How can a binder cover a long, oily strip along a protein's helices while accommodating the polar and charged groups beside it? That is the problem posed by this target, a WXG100 family type VII secretion protein from Haloechinothrix aidingensis. The starting minibinder, 83 residues long, lays two helices against it.

Target sequence: MADMHIDTDSVSSVAGQVEKIADAMPEALSGAVDEVDAVMSGNGWSDLAGELRRGLSDFVESYDLLTRQVTGFGEDLRACVASWNETESAHAEVFARYGEDL

Starting binder: SSFLELIEDFIDEQKEFWKELVEIIKEIKEKQEEDEDDDDDDDDDDAVELLEEIKEKLGKSHKRREKLLKELKKEVKEVKKLA

Backbone model:
Amino acid sequence: MADMHIDTDSVSSVAGQVEKIADAMPEALSGAVDEVDAVMSGNGWSDLAGELRRGLSDFVESYDLLTRQVTGFGEDLRACVASWNETESAHAEVFARYGEDL
Amino acid sequence: SSFLELIEDFIDEQKEFWKELVEIIKEIKEKQEEDEDDDDDDDDDDAVELLEEIKEKLGKSHKRREKLLKELKKEVKEVKKLA
Repeated sequence: MADMHIDTDSVSSVAGQVEKIADAMPEALSGAVDEVDAVMSGNGWSDLAGELRRGLSDFVESYDLLTRQVTGFGEDLRACVASWNETESAHAEVFARYGEDL
Repeated sequence: SSFLELIEDFIDEQKEFWKELVEIIKEIKEKQEEDEDDDDDDDDDDAVELLEEIKEKLGKSHKRREKLLKELKKEVKEVKKLA
């Protein structure tokens, strides 16, 4: 039980992967959002452009919310690692859920 | 974990979805700039149809994101029980 530093490294590695995922999520949109903005700024767009802009804005806002929740998940995993030495059953449960996915 | 794979697959899906969206928007732009056809009414209907396609795709993507968010909230609750 006291020799859980390898398992702690495994859960910390998962937390790091979650953080990298959260960092990559905005990049998945960045180039395409710029292209859409360029196309949408041209003349000739009617009331249809307004609806499209609203839909795209709602999409970006919803995606940012999800990004923040994924970030929070990584923080929660790190909090579990930090409290690891305080309960034996918490170590076993976290390891069973996440520790072998590496 | 399988949950992490779900999130990574979701990111790949969003990248492909966004590429598709950009291609449709570029098609609309090209039609507006290069439309030399005499069927003006048909061209307006084509642009509306493409915009409606984008709106439908955005709606499906919103539902997918909300489902993933619910699954993420469940995982957060399980992790907080252990902390």

All structures and effects described here come from computational prediction, not measurement. Each mutant is made from, and compared with, the best design so far, called the template. Mutations always refer to the binder, and target residues are identified as such.

## Mutant 1

Q: Does p.Ser61Leu + p.Val79Arg hurt binding?

A: Yes, it is predicted to. In the template's second helix, Ser61 grazes target Phe59, while Val79 nestles against target Phe73, Asp76, Leu77 and Tyr98. A long, charged arginine may suit that largely nonpolar patch poorly, but the mutant cannot be placed reliably, and neither mutation is isolated.

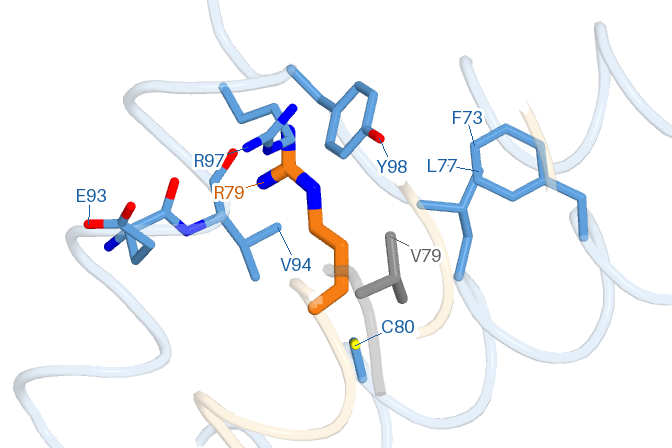
The p.Val79Arg site, overlaid on the template's pose near target Phe73, Leu77 and Tyr98, with the old side chain gray, the new one orange and target residues blue. Throughout, dashed lines are the polar contacts of just the one model drawn; only those that persist from model to model count as bonds in the text.

## Mutant 2

Q: How does p.Ser1Arg + p.Ser61Leu alter recognition of the target?

A: Predicted recognition worsens. Ser1, at the binder's tip, only brushes target Asp101. Arginine could in principle pair with that carboxylate, but no dependable pose emerges. Leu61 is shared with the previous mutant, making it a suspect, though an unproven one.

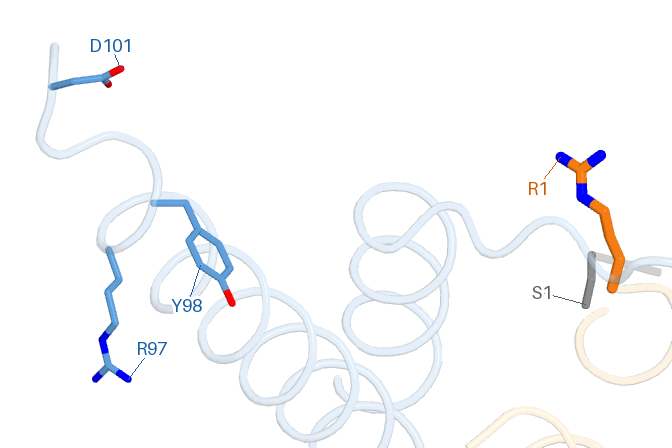
The p.Ser1Arg site beside target Arg97, Tyr98 and Asp101.

## Mutant 3

Q: Does p.Phe17Asp affect how the binder binds?

A: It doesn't appear to in the prediction. Phe17, in the first helix, lies against target Phe59, whereas aspartate makes no lasting contact. Binder Leu21 now reaches target Phe59 and Leu51 reaches target Trp45, which may offset the lost ring.

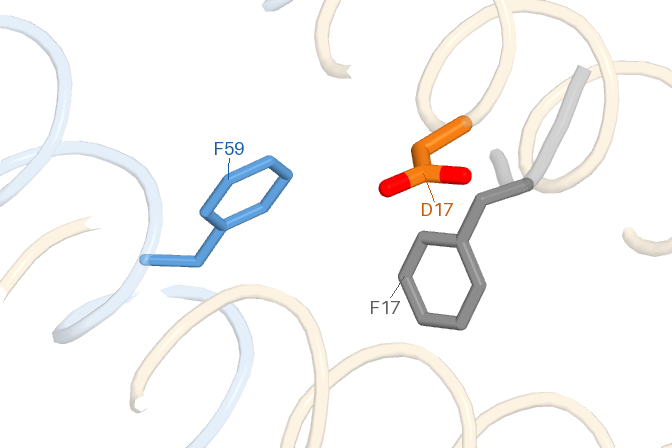
The p.Phe17Asp site beside target Phe59.

## Mutant 4

Q: Would p.Ile25Ala + p.His62Phe likely compromise the binder's hold?

A: Unlikely; the modelled hold stays about the same. Ala25, though smaller, still meets target Val36 and Val39. His62 hardly touches target Ser62, while the new phenylalanine rests on target Asp58 and Phe59. A loss at one site could be masking a gain at the other.

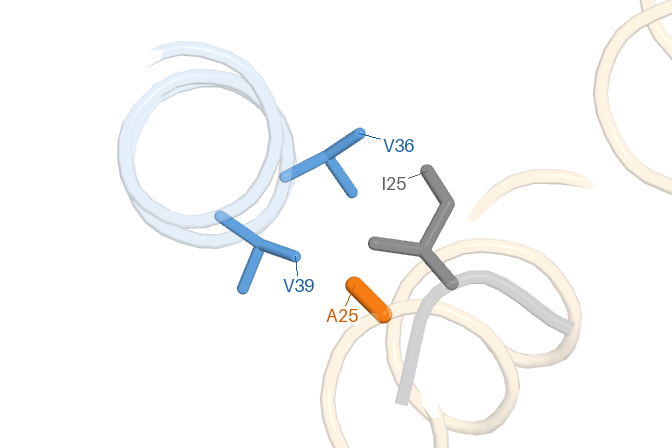
The p.Ile25Ala site beside target Val36 and Val39.

## Mutant 5

Q: Could p.Arg65Ile give the binder a tighter hold?

A: Yes, a tighter hold is predicted. Arg65, in the second helix, contacts target Phe59, Ser62 and Tyr63, hydrogen-bonding to the serine. Isoleucine keeps those neighbours and adds target Leu66, while binder His62 takes over the hydrogen bond. This mostly hydrophobic patch probably prefers a compact nonpolar group to a charged one. The mutant becomes the template.

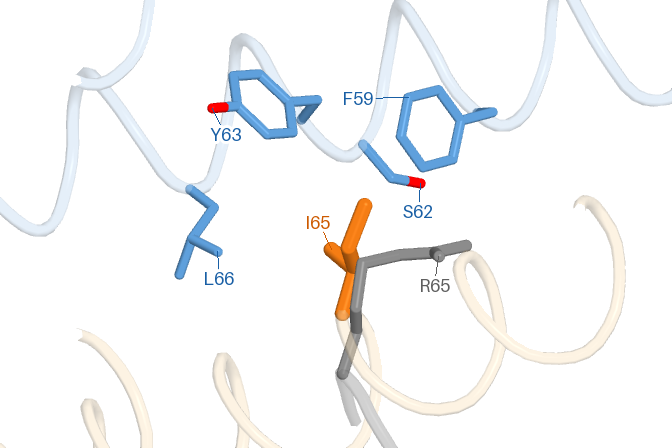
The p.Arg65Ile site among target Phe59, Ser62, Tyr63 and Leu66.

## Mutant 6

Q: Relative to the template, is p.Gln32Glu + p.Ser61Asp a tighter or a looser binder?

A: Tighter, by prediction. Gln32 leans on target Trp45, but glutamate has no persistent partner. Asp61 touches target Phe59 just as serine does, and binder Val48 gains contact with target Leu48. These shifts do not clearly explain the improvement. Both mutations are carried forward.

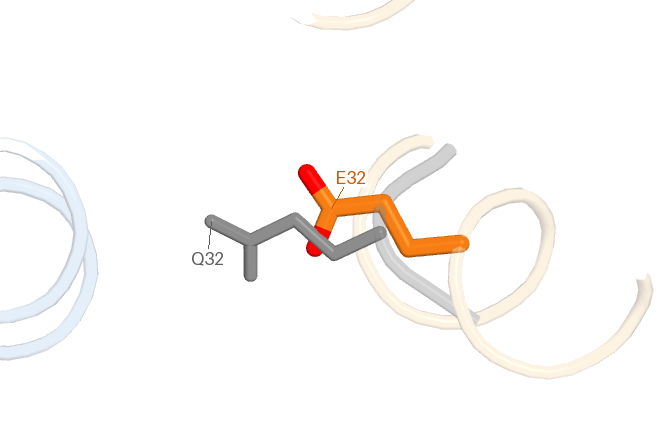
The p.Gln32Glu site, with the old binder overlaid on the new pose and no target residue near enough to draw.

## Mutant 7

Q: Does p.Lys55Met + p.Leu68Phe hurt binding?

A: Yes, predicted binding suffers greatly. Lys55 forms a salt bridge with target Glu51, and Leu68 sits against target Leu66. Neutral methionine cannot keep the charge pair, and phenylalanine may crowd its site. With no trustworthy pose for the mutant, both explanations remain inferences.

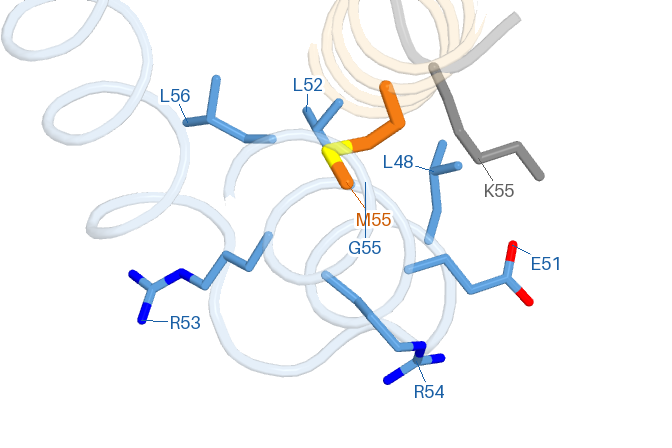
The p.Lys55Met site, overlaid on the template's pose near target Leu48, Glu51 and Leu52.

## Mutant 8

Q: How does p.Leu4Asp + p.Glu52Met alter recognition of the target?

A: Modelled recognition worsens sharply. Leu4, early in the first helix, covers target Gln17 and Val18, while Glu52 touches target Leu48. The mutant finds no convincing pose. Putting a carboxylate against valine is a plausible cost, although Met52 may contribute.

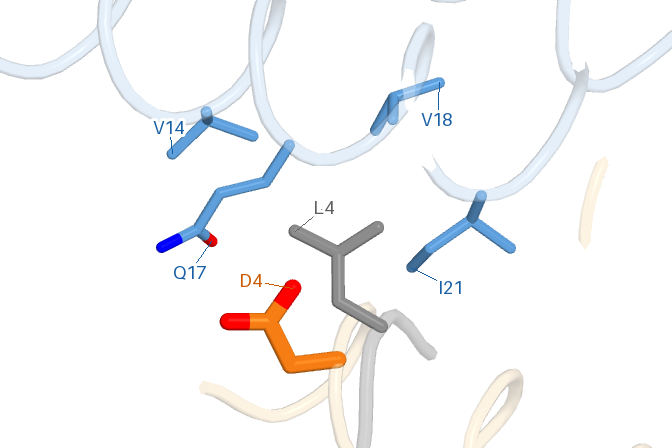
The p.Leu4Asp site near target Val14, Gln17, Val18 and Ile21.

## Mutant 9

Q: Does p.Ile25Lys affect how the binder binds?

A: It seems to: predicted binding weakens drastically. Ile25 rests on target Val39, and with lysine the binding pose becomes uncertain. Since alanine is tolerated here in mutant 4, introducing a long, charged chain against a nonpolar surface is a likelier cause than losing isoleucine's bulk.

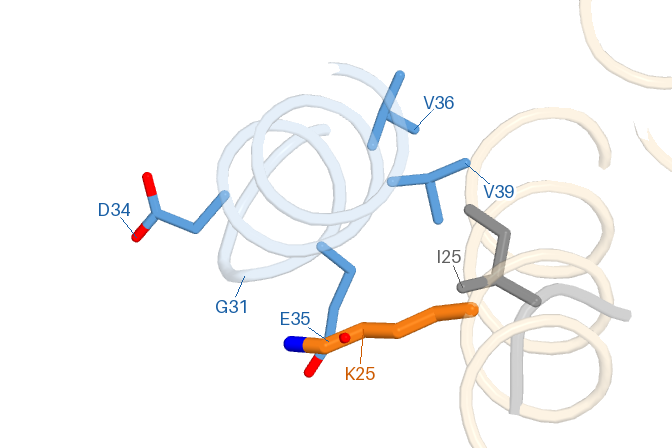
The p.Ile25Lys site, overlaid on the template's pose near target Glu35, Val36 and Val39.

## Mutant 10

Q: Would p.Ile25Phe + p.Ile65Met likely compromise the binder's hold?

A: Yes, and severely, according to the prediction. Phe25 reaches beyond target Val39 to Val36, Met40, Trp45 and Leu52, and Met65 keeps isoleucine's partners. Yet binder Ile7 loses target Ile21 and Leu66. The bulky ring may shift the first helix, or flexible methionine may fit less well. More contact at one spot need not improve the whole interface.

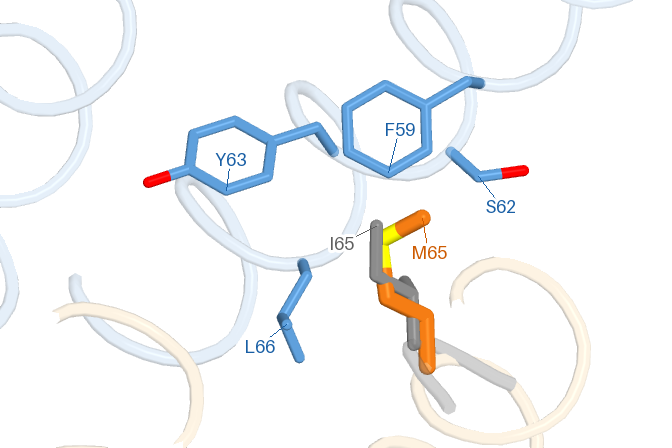
The p.Ile65Met site among target Phe59, Ser62, Tyr63 and Leu66.

## Mutant 11

Q: Could p.Leu72Ala give the binder a tighter hold?

A: No, the expected hold is looser. Leu72, in the second helix, fits against target Gln69, Val70 and Phe73, whereas alanine only skims Gln69. This lone mutation suggests that the site needs a nonpolar side chain long enough to fill it.

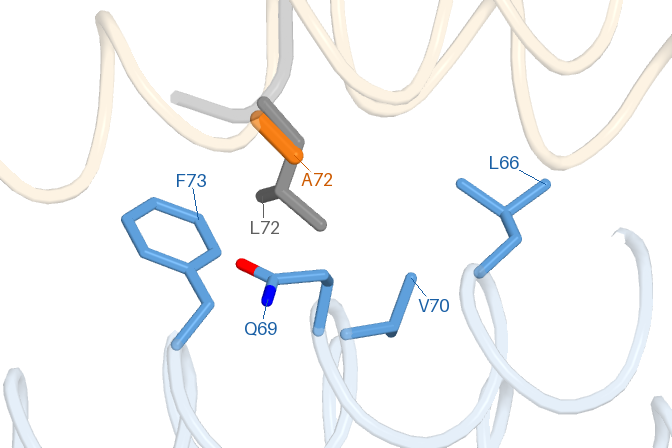
The p.Leu72Ala site near target Leu66, Gln69, Val70 and Phe73.

## Mutant 12

Q: Relative to the template, is p.Ile54Leu + p.Leu72Pro a tighter or a looser binder?

A: Much looser, as modelled. Leu54 preserves isoleucine's contact with target Leu52. Pro72, like alanine, gives up target Val70 and Phe73 and scarcely reaches Gln69. Proline also lacks the backbone NH used in helical hydrogen bonding, which may explain the larger drop, though Leu54 is not tested alone.

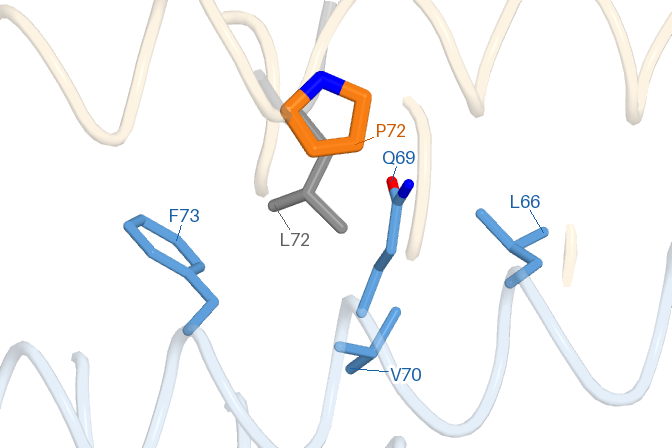
The p.Leu72Pro site near target Leu66, Gln69, Val70 and Phe73.

## Mutant 13

Q: Does p.Leu21Phe + p.Leu69Val hurt binding?

A: Yes, computed binding weakens. Phe21 touches target Val36 as leucine does. The shorter Val69 keeps target Leu66 but loses Leu65 and Gln69, and binder Ile7 again parts from target Ile21 and Leu66. A new salt bridge between binder Lys26 and target Glu35 apparently cannot make up for the thinner packing.

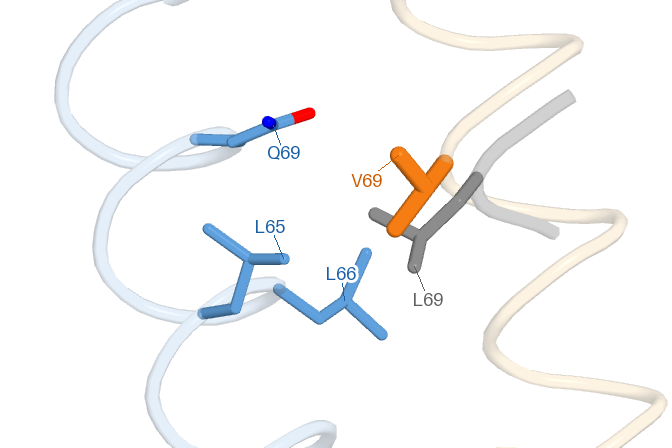
The p.Leu69Val site beside target Leu65, Leu66 and Gln69.

## Mutant 14

Q: How does p.His62Leu + p.Glu78Ile alter recognition of the target?

A: Predicted recognition improves. His62 only grazes target Asp58, Phe59 and Ser62, whereas leucine settles against Asp58. Neither residue at position 78 engages the target steadily, but binder Ala83 gains a backbone hydrogen bond to target Ser83. Leucine's strong helix preference may help, although the credit cannot be divided. Both mutations join the template.

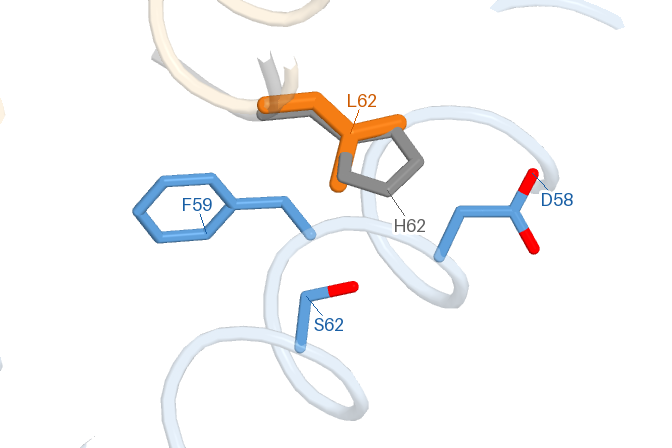
The p.His62Leu site beside target Asp58, Phe59 and Ser62.

## Mutant 15

Q: Does p.Gln14Met + p.Lys55Met affect how the binder binds?

A: It seems to: modelled binding weakens greatly, and the binder adopts a different pose. Gln14 contacts target Phe59, but Met14 has no stable partner. Met55 trades the salt bridge to target Glu51 for a glancing touch on target Leu52. Both mutants carrying Met55 fare very poorly, which suggests, without proving, that the charge pair helps position the binder.

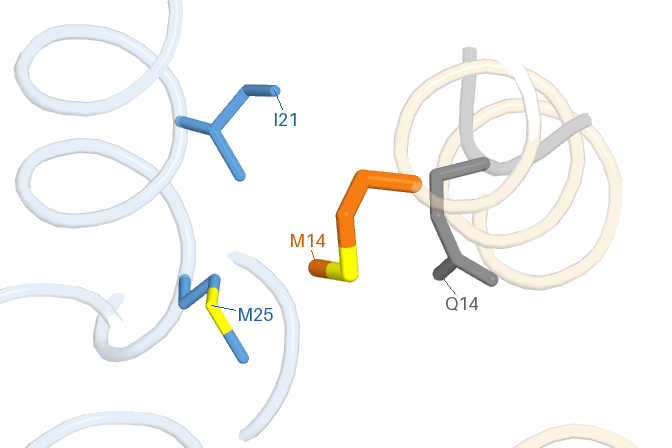
The p.Gln14Met site near target Ile21 and Met25, with the old binder overlaid on the new pose.

## Mutant 16

Q: Would p.Leu4Met likely compromise the binder's hold?

A: Unlikely; the predicted hold stays about the same. Methionine retains target Gln17 and Val18 and extends to Ile21. Set beside the aspartate in mutant 8, this suggests that nonpolar character matters more here than exact shape. The template keeps Leu4.

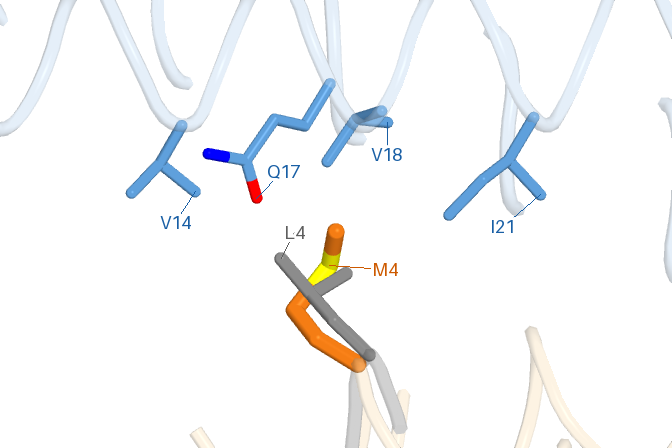
The p.Leu4Met site near target Val14, Gln17, Val18 and Ile21.

## What the target wants

The best design is mutant 14, which carries p.Gln32Glu + p.Ser61Asp + p.His62Leu + p.Arg65Ile + p.Glu78Ile. It is predicted to bind far better than the starting design, with a confidently modelled interface.

Final binder: SSFLELIEDFIDEQKEFWKELVEIIKEIKEKEEEDEDDDDDDDDDDAVELLEEIKEKLGKDLKRIEKLLKELKKEVKIVKKLA

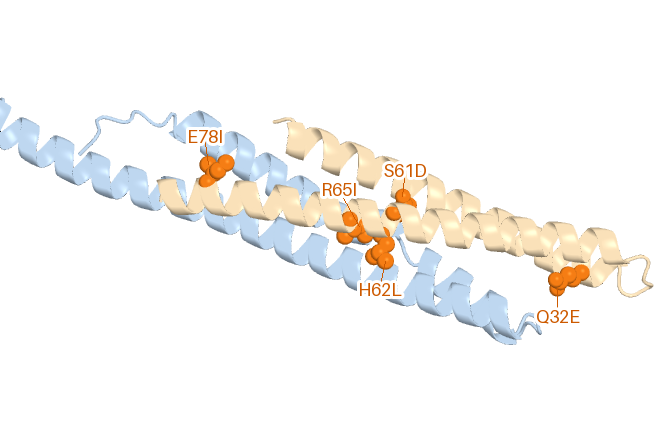
The whole final complex, with the target pale blue, the binder pale orange and side chains that differ from the start as orange spheres.

The predictions favor a continuous nonpolar face across both binder helices. In the first, Leu4, Ile7 and Ile11 cover target Val18, Ile21 and Met25, and Ile25 meets target Val39. Trp18, never mutated, spans target Leu29, Ala32, Val33, Leu56 and Phe59, while the ring at binder position 17 appears dispensable in the starting design.

In the second helix, the clearest preferences are isoleucine over arginine at 65, against target Phe59, Tyr63 and Leu66, and leucine over alanine at 72, against target Val70 and Phe73. Paired mutations more tentatively support Leu69, Val79 and a positive charge at 55 facing target Glu51. Glu32 with Asp61, and Leu62 with Ile78, are favored only as pairs.

The predictions argue against lysine at 25 and, less directly, against charge at 4 or 79, a large ring at 25, leucine at 61 and proline at 72. Overall, they favor well-fitted hydrophobic side chains along the strip, with a complementary charge at its edge.